User: The target is a four helix bundle protein from Veillonellaceae: MDHKDLIVWQKAILLTQVIYSLTKQFPRDEVFGLTNQIRRAVISVPSNIAEGFNRGSDKEFIYFLKVAKGSAAEVETQLIISKKLNYINDDDVKPALDLYNEIVRMLGTLIIKIEKKLERKADL

The starting nanobody, numbered sequentially along its chain, is: QVQLQESGGGLVQAGGSLRLSCAASGSGSFFDLMTWYRQAPGKQREWVATMVLNISKLYASSVEGRFTLSRDNAKNTVYLQMNSLKPEDTAVYYCNLKDGRDRYWGQGTQVTVSS

Predicted starting complex, target first:
């Protein structure tokens, strides 16, 4: 049982690769601006999934999964900004947004599953 | 100067298979993204599948499980194996290569799936 076996973690790694590839076309004056910001946000998604998994408690796992979900929303926001600034177009963004949506659905499902597990334990 | 040449389109009956090829010439053996899009008459262009950093594979939900990306490194060619084809897969299929700031498009290849 390793965090690398989690499908959501694997998808988050893939999203990171997509974002790094897409942001290569951003203007050079964004290197310390939007490029840096979106790359940091996307790296945080799989990093927080891995950290939560390896902390060993269900409460901590939920906490880090929620942080990962927040970082994913930051990536989505920055993709929307990038499109509105004409750094990327609709064709470019679609694979990343579809993957983002899949990741958020998986994180939400996993969080709810663990929360229900904790509720059952508290009732006992 | 990078040029993309698509091939492998054609007419096939529903349930059949086709393999599309996207051959890149004038580029190195590495690219950031190689993506298949399709456009049916009267519809907006639709994302189908992307190969990321020559290795990782990402599919639209409408084709996942039926379509498979692969690569021949020696030929610098990406393939789209399309199985269990449906009439709604009928479209012109385009490959796109993105390498850094550079973007290249192929000419498109027609896929027609009859019922």
């Amino acid at each position: 049982m390793d965090h690398k076996d989690l499908i959501v973690w694997q998808k988050a790694i893939l999203l990171t690769q997509v974002i790094y590839s897409l942001t290569k076309q951003f203007p050079r004056d964004e290197v310390f601006g939007l490029t840096n910001q979106i790359r940091r946000a996307v790296i945080s998604v799989p990093s927080n999934i891995a950290e939560g998994f390896n902390r060993g408690s269900d409460k901590e796992f939920i906490y880090f999964l929620k942080v990962a979900k927040g970082s994913a929303a930051e990536v989505e926001t920055q993709l929307i900004i990038s499109k509105k600034l004409n750094y990327i177009n609709d064709d470019d963004v679609k694979p990343a947004l579809d993957l983002y949506n899949e990741i958020v659905r998986m994180l939400g499902t996993l969080i709810i599953k663990i929360e229900k597990k904790l509720e059952r334990k508290a009732d006992l | 100067q990078v040029q993309l040449q698509e091939s492998g389109g054609g007419l096939v009956q529903a349930g059949g298979s086709l393999r599309l090829s996207c051959a890149a010439s004038g580029s190195g053996s590495f690219f950031d993204l190689m993506t298949w899009y399709r456009q049916a008459p009267g519809k907006q262009r639709e994302w189908v599948a992307t190969m990321v950093l020559n290795i990782s594979k990402l599919y639209a939900s409408s084709v996942e499980g039926r379509f498979t990306l692969s690569r021949d490194n020696a030929k610098n060619t990406v393939y789209l194996q399309m199985n269990s084809l449906k009439p709604e897969d009928t479209a012109v299929y385009y490959c796109n290569l993105k390498d850094g700031r550079d973007r290249y498009w192929g000419q498109g290849t027609q896929v027609t799936v009859s019922s």

All structures and binding outcomes here are predicted, not measured.

What happens with L53F, L58F, R101K and R103S? On the target, L53 touches Q17, L58 rests on L14, P95 and L99, R101 meets Q25 and F26, and R103 salt-bridges D92.

Advisor: This is a far poorer predicted binder, with no reliable pose. Serine cannot keep the salt bridge, and phenylalanine may crowd position 58, but the causes are inseparable.

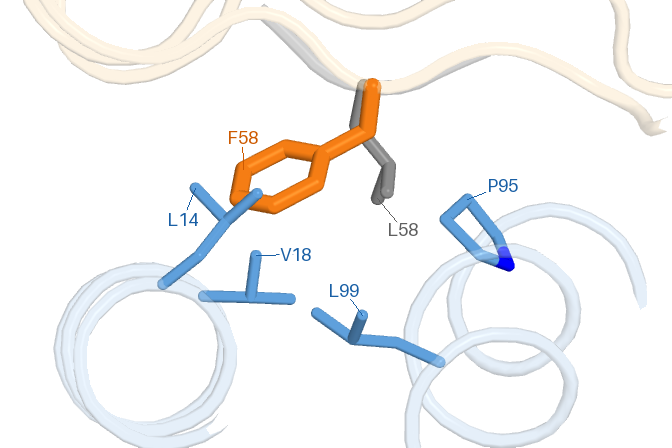
L58F overlaid on the earlier pose near target L14, V18, P95 and L99, with the old side chain gray, the new orange and target residues blue. Here and below, any dashes link polar atoms that lie close in one sampled model; some don't hold up in repeat predictions, and the text doesn't count them.

User: And L53S, S56T and R101T? L53 and S56 contact target Q17, and R101 hydrogen-bonds to the target's F26 backbone.

Advisor: The variant is a much poorer predicted binder and has no convincing placement. Shorter side chains at 53 and 101 may fall short of their partners.

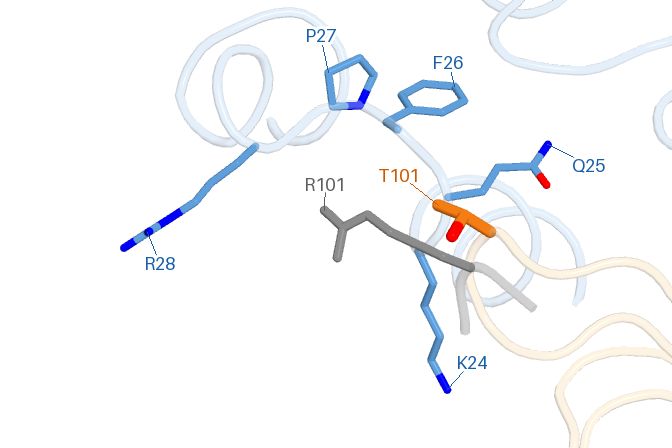
R101T beside target K24 through R28.

User: What about L33H, L58I and R101T? L33 lies against target S21 and L22, L58 against L14, P95 and L99, and R101 against Q25.

Advisor: Again it is a far poorer predicted binder, with uncertain docking. Polar histidine may be a bad match for the target's nonpolar L22.

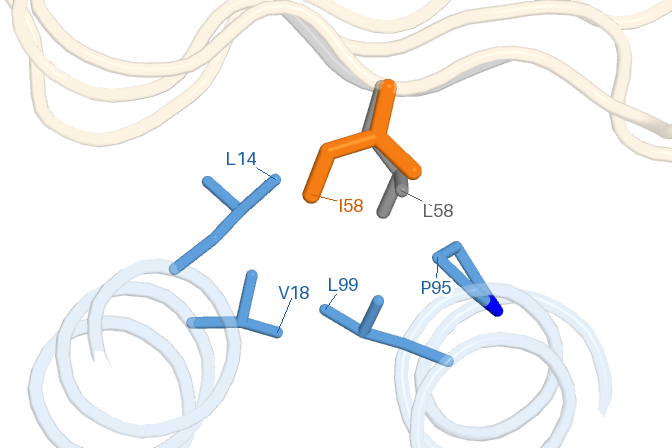
L58I overlaid on the earlier pose near target L14, V18, P95 and L99.

User: How do M34A, V52T and K98L fare? M34 has no steady contact, V52 covers target L14, Q17 and V18, and K98 reaches L22, Q25 and D92.

Advisor: They give a much poorer predicted binder, without a trustworthy pose. M34 typically points into a nanobody's core, so alanine might weaken the fold.

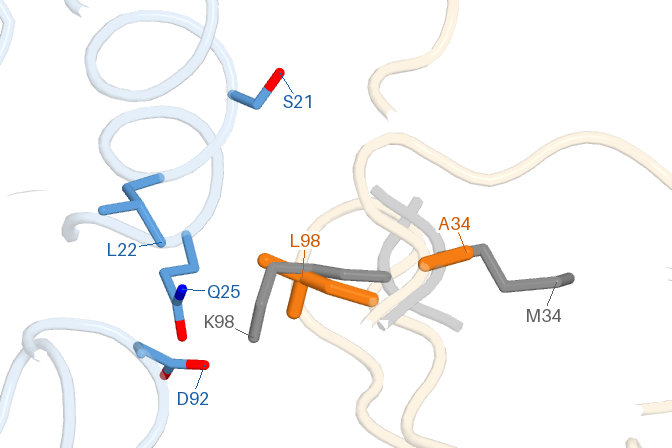
K98L and M34A with target S21, L22, Q25 and D92.

User: Consider L53T, K98R and R103H. L53 touches target Q17, while K98 and R103 both salt-bridge D92.

Advisor: A far poorer predicted binder results, and its position is unresolved. Histidine is mostly neutral, so it probably pairs less well with the target's acidic D92.

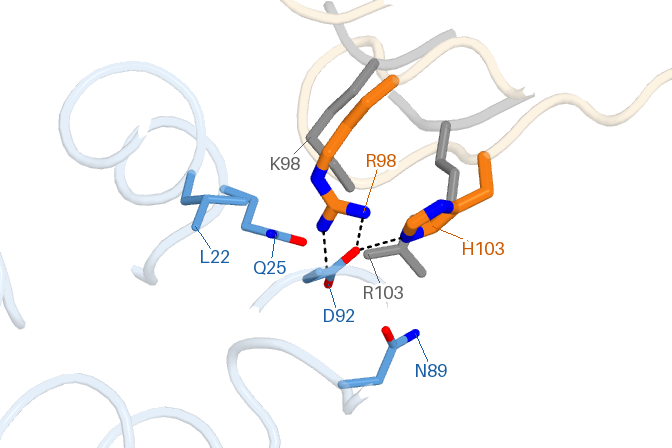
K98R and R103H with target L22, Q25, N89 and D92.

User: What of D32A, V52T and K98F? D32 salt-bridges target K24, V52 sits on L14, Q17 and V18, and K98 pairs with D92.

Advisor: This too is a much poorer predicted binder, with no dependable pose. Removing two charged partners together may cost too much.

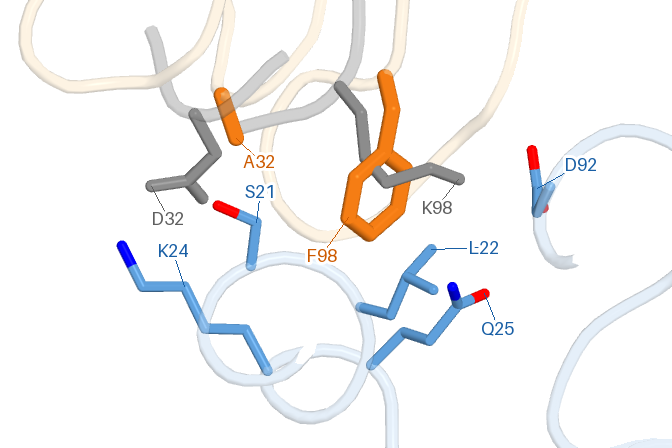
K98F and D32A with target S21, L22, K24, Q25 and D92.

User: And D32W, L53I and G100L? D32 meets target S21 and K24, L53 touches Q17, and G100 grazes K24 and Q25.

Advisor: The combination is a far poorer predicted binder that finds no clear seat. Tryptophan removes a negative charge, and leucine may restrict a turn that glycine allows.

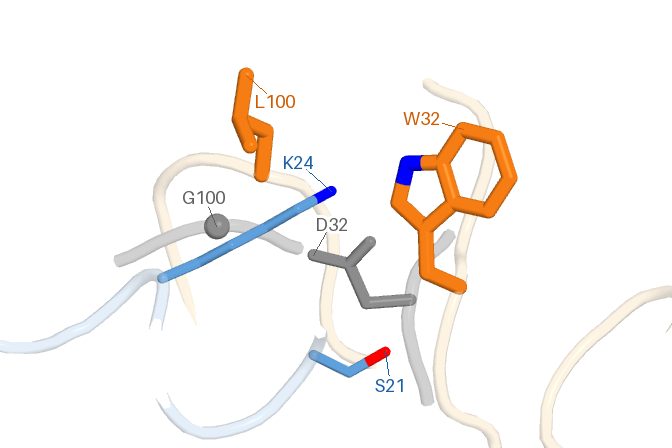
D32W and G100L overlaid on the earlier pose near target S21 and K24.

User: What do L33S, V52S and S56K do? L33 rests on target S21 and L22, V52 on L14, Q17 and V18, and S56 hydrogen-bonds to Q17.

Advisor: They make a much poorer predicted binder, with no credible pose. The small, polar serines probably leave the target's hydrophobic stripe poorly covered.

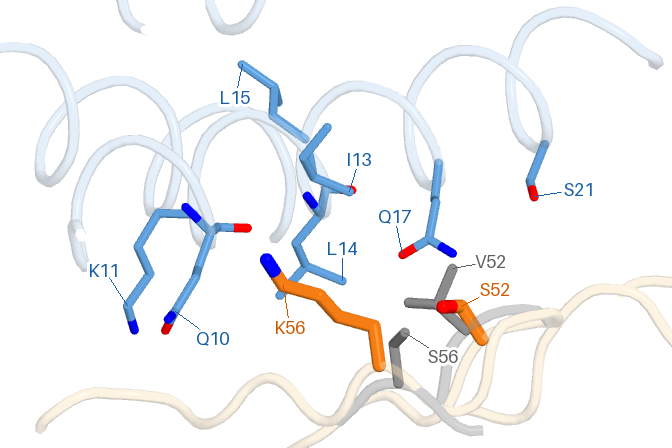
V52S and S56K overlaid on the earlier pose near target L14, Q17 and S21.

User: How about K57T, K98L and R103K? K57 brushes target L14, K98 contacts L22, Q25 and D92, and R103 also salt-bridges D92.

Advisor: This is a better predicted binder and becomes the best design so far. L98 packs against target L22 and Q25, K103 keeps the D92 bridge, and T57 still only brushes L14. Binder R45 gains a backbone hydrogen bond with target K94, while S56 loses its bond to Q17. Leucine plausibly suits L22 while one lysine suffices for D92. The earlier setback involving K98L thus seems to depend on its companions.

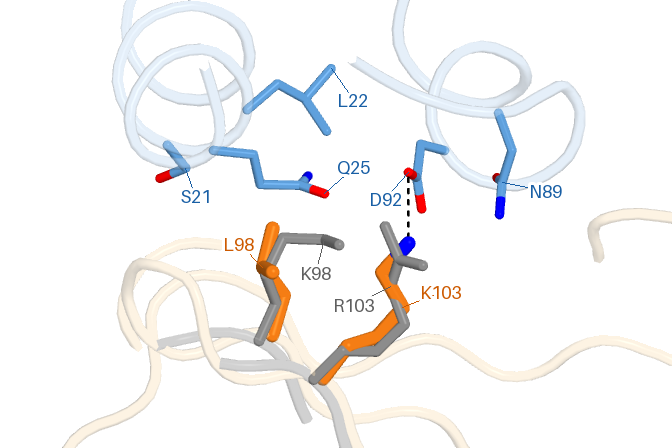
K98L and R103K with target S21, L22, Q25, N89 and D92.

User: From there, what about V52A, Y59G, L98A and G100E? V52 covers target L14, Q17 and V18, and L98 covers L22 and Q25. Y59 skims target D98, and G100 skims K24 and Q25.

Advisor: That is a far poorer predicted binder, lacking a reliable pose. The alanines likely give up too much packing surface.

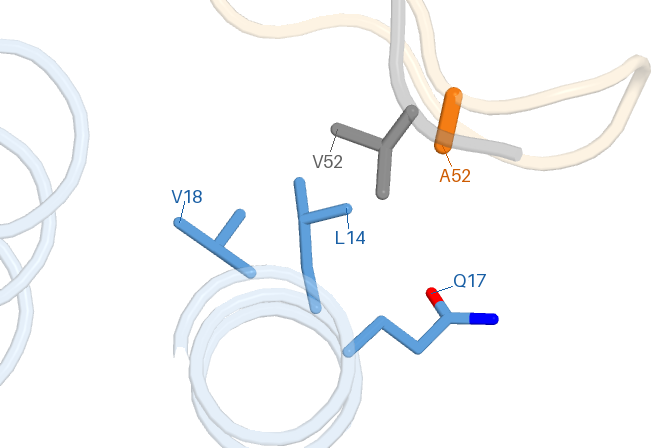
V52A overlaid on the earlier pose near target L14, Q17 and V18.

User: And V52T, S56G, T57K and D99W? V52 rests on target L14, Q17 and V18, S56 and T57 hardly reach L14, and D99 has no steady partner.

Advisor: It is a comparable predicted binder, so the mutations are dropped. T52 trades packing for a hydrogen bond to target Q17, and the other three make little or no contact. Binder L33 picks up target V18, but L53 leaves Q17 and the R45 bond to K94 disappears. Gains and losses may cancel.

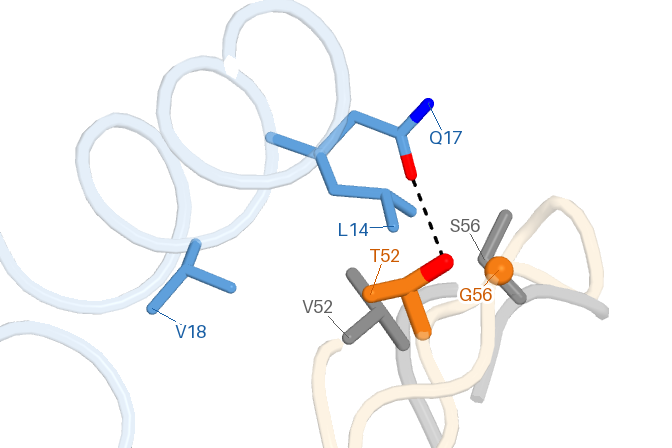
V52T and S56G with target L14, Q17 and V18.

User: What follows from S56H, L98N and G100Y? S56 grazes target L14 and Q17, L98 lies on L22 and Q25, and G100 grazes K24 and Q25.

Advisor: The result is a much poorer predicted binder, with uncertain placement. Asparagine may replace leucine's packing poorly, and the two rings may lack room.

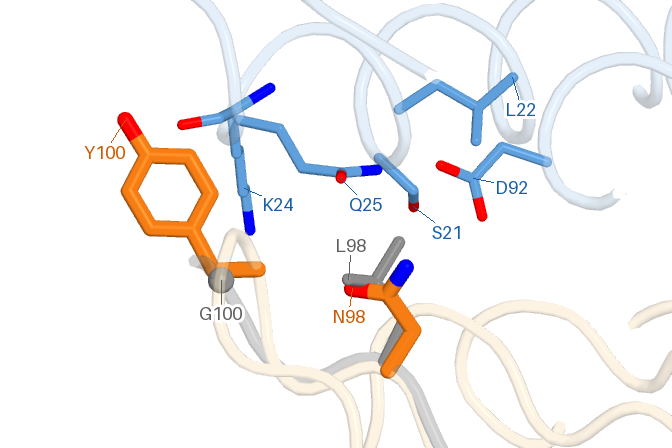
G100Y and L98N overlaid on the earlier pose near target L22, K24, Q25 and D92.

User: Take F30S, V52T, S56G and T57K. F30 has no steady contact, V52 covers target L14, Q17 and V18, and S56 and T57 skim L14.

Advisor: This is neither a better nor a poorer predicted binder, and is set aside. T52 again hydrogen-bonds to target Q17, S30 stays free, and G56 and K57 only skim L14. Binder L58 gains target L99, while the L53 contact and R45 backbone bond go. Threonine, shaped like valine, appears tolerable at 52 here.

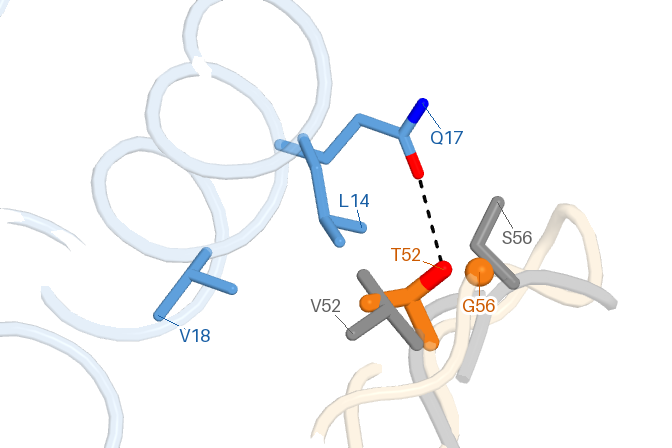
V52T and S56G beside target L14, Q17 and V18.

User: What about D32F, T57A and Y59L? D32 pairs with target K24, T57 brushes L14, and Y59 brushes D98.

Advisor: They yield a far poorer predicted binder with no settled pose. Losing the K24 salt bridge is a plausible cause, though Y59 might also support its own loop.

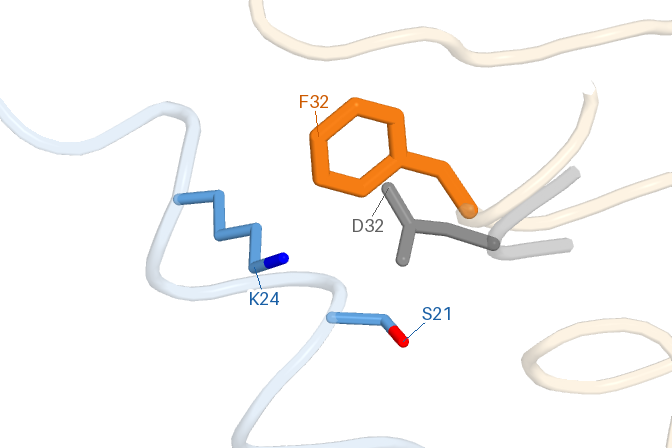
D32F with target S21 and K24.

User: And F31A, L53R and L58I? F31 has no steady partner, L53 touches target Q17, and L58 sits on L14 and P95.

Advisor: This variant is a better predicted binder, and is now the best design so far. I58 packs on target L14 and L99, while binder S56 gains L14 and R101 gains R28. A31 stays free, and R53 approaches the like-charged target K24, which hardly explains a gain. Branched isoleucine may fit the leucine patch well, although it also appears in an earlier, much poorer variant.

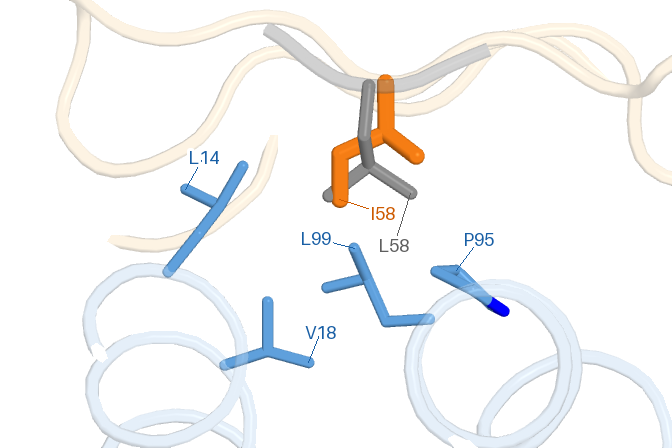
L58I with target L14, V18, P95 and L99.

User: How do F30S, N54Q and R101P compare? F30 and N54 lack steady contacts. R101 hydrogen-bonds to the target's F26 backbone and lies against R28, a like charge.

Advisor: They give an equivalent predicted binder and are not kept. S30 and Q54 stay free, and P101 merely grazes target K24 and Q25. Relief from repulsion may offset the lost bond, so R101 seems dispensable here.

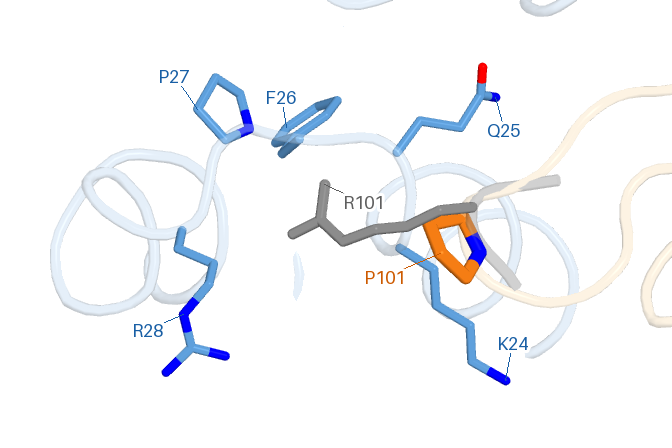
R101P beside target K24 through R28.

User: What of V52Y, S56Q and K103H? V52 covers target L14, Q17 and V18, S56 touches L14, and K103 bonds with Q25 and D92.

Advisor: It is a much poorer predicted binder, with no trustworthy docking. Tyrosine may be too large against the helix, and histidine probably weakens the D92 pairing.

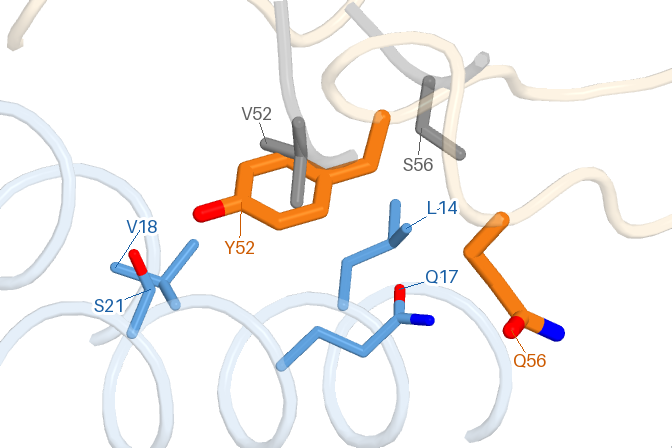
V52Y and S56Q with target L14, Q17, V18 and S21.

User: And D32Y, I58V and L98K? D32 bonds with target S21 and K24, I58 rests on L14 and L99, and L98 on L22 and Q25.

Advisor: A far poorer predicted binder emerges, its pose unclear. Every variant replacing D32 fares this way, suggesting that its charge matters, though it never changes alone.

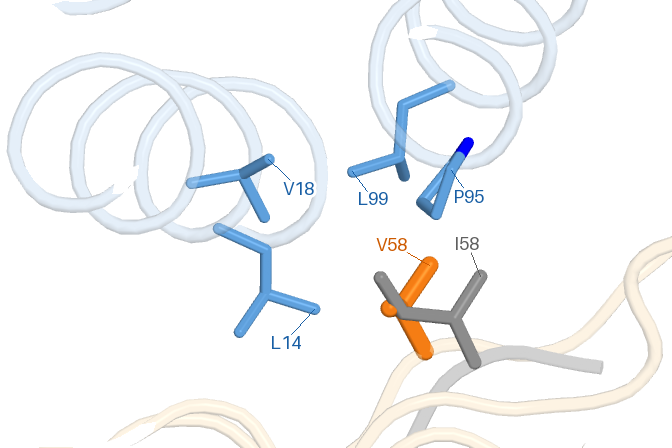
I58V with target L14, V18, P95 and L99.

User: What about G28V, N54Q, I55G and S56G? S56 packs against target L14, and the others have no steady contact.

Advisor: This is a better predicted binder, and all four mutations stay. Q54 hydrogen-bonds to target Q17, G56 only brushes L14, and V28 and G55 stay free. Binder R101 gains a bond to the target's Q25 backbone, V52 loses V18, and R53 no longer crowds K24. Since Q54 makes no contact in the earlier variant, the glycines may let CDR2 bend it into reach.

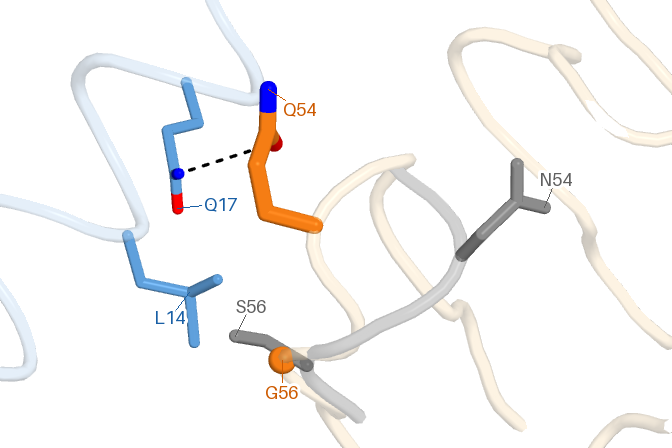
S56G and N54Q with target L14 and Q17.

User: Which design is best overall?

Advisor: That last variant is a far better predicted binder than the start, with a confidently modelled interface. It carries G28V, F31A, L53R, N54Q, I55G, S56G, K57T, L58I, K98L and R103K: QVQLQESGGGLVQAGGSLRLSCAASGSVSFADLMTWYRQAPGKQREWVATMVRQGGTIYASSVEGRFTLSRDNAKNTVYLQMNSLKPEDTAVYYCNLLDGRDKYWGQGTQVTVSS

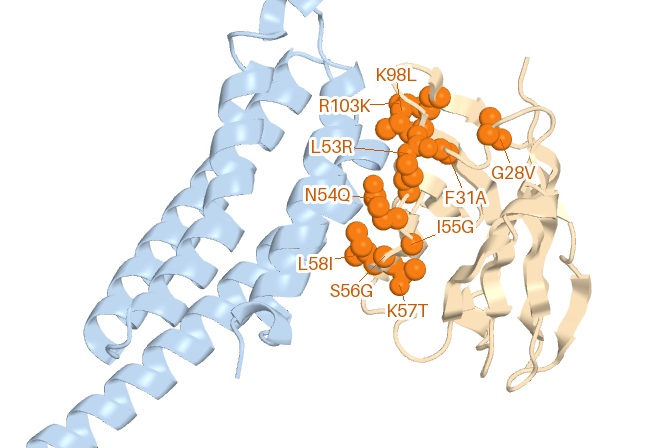
The final complex, target pale blue and binder pale orange, with side chains that differ from the start as orange spheres.

User: What does this target want from a binder?

Advisor: The predictions favor modest hydrophobic side chains along its helices: binder L33 on target V18 and L22, V52 on L14, I58 on L14 and L99, and L98 against Q25. Framework W47 covers target K94, P95 and D98, and T50 touches P95.

Around these, they favor matched charges and hydrogen bonds: acidic binder D32 for target K24, basic K103 for D92, R45 and Y37 for D91, and Q54 for Q17, perhaps helped by neighboring glycines. Binder R101 bonds to the target's backbone but appears replaceable.

Because mutations always come in groups, the warnings are inferences. The predictions disfavor replacing binder D32, Y59 or G100, putting polar residues at 33, removing the positive charge at 103, straying far from valine's size at 52, and putting alanine or asparagine at 98.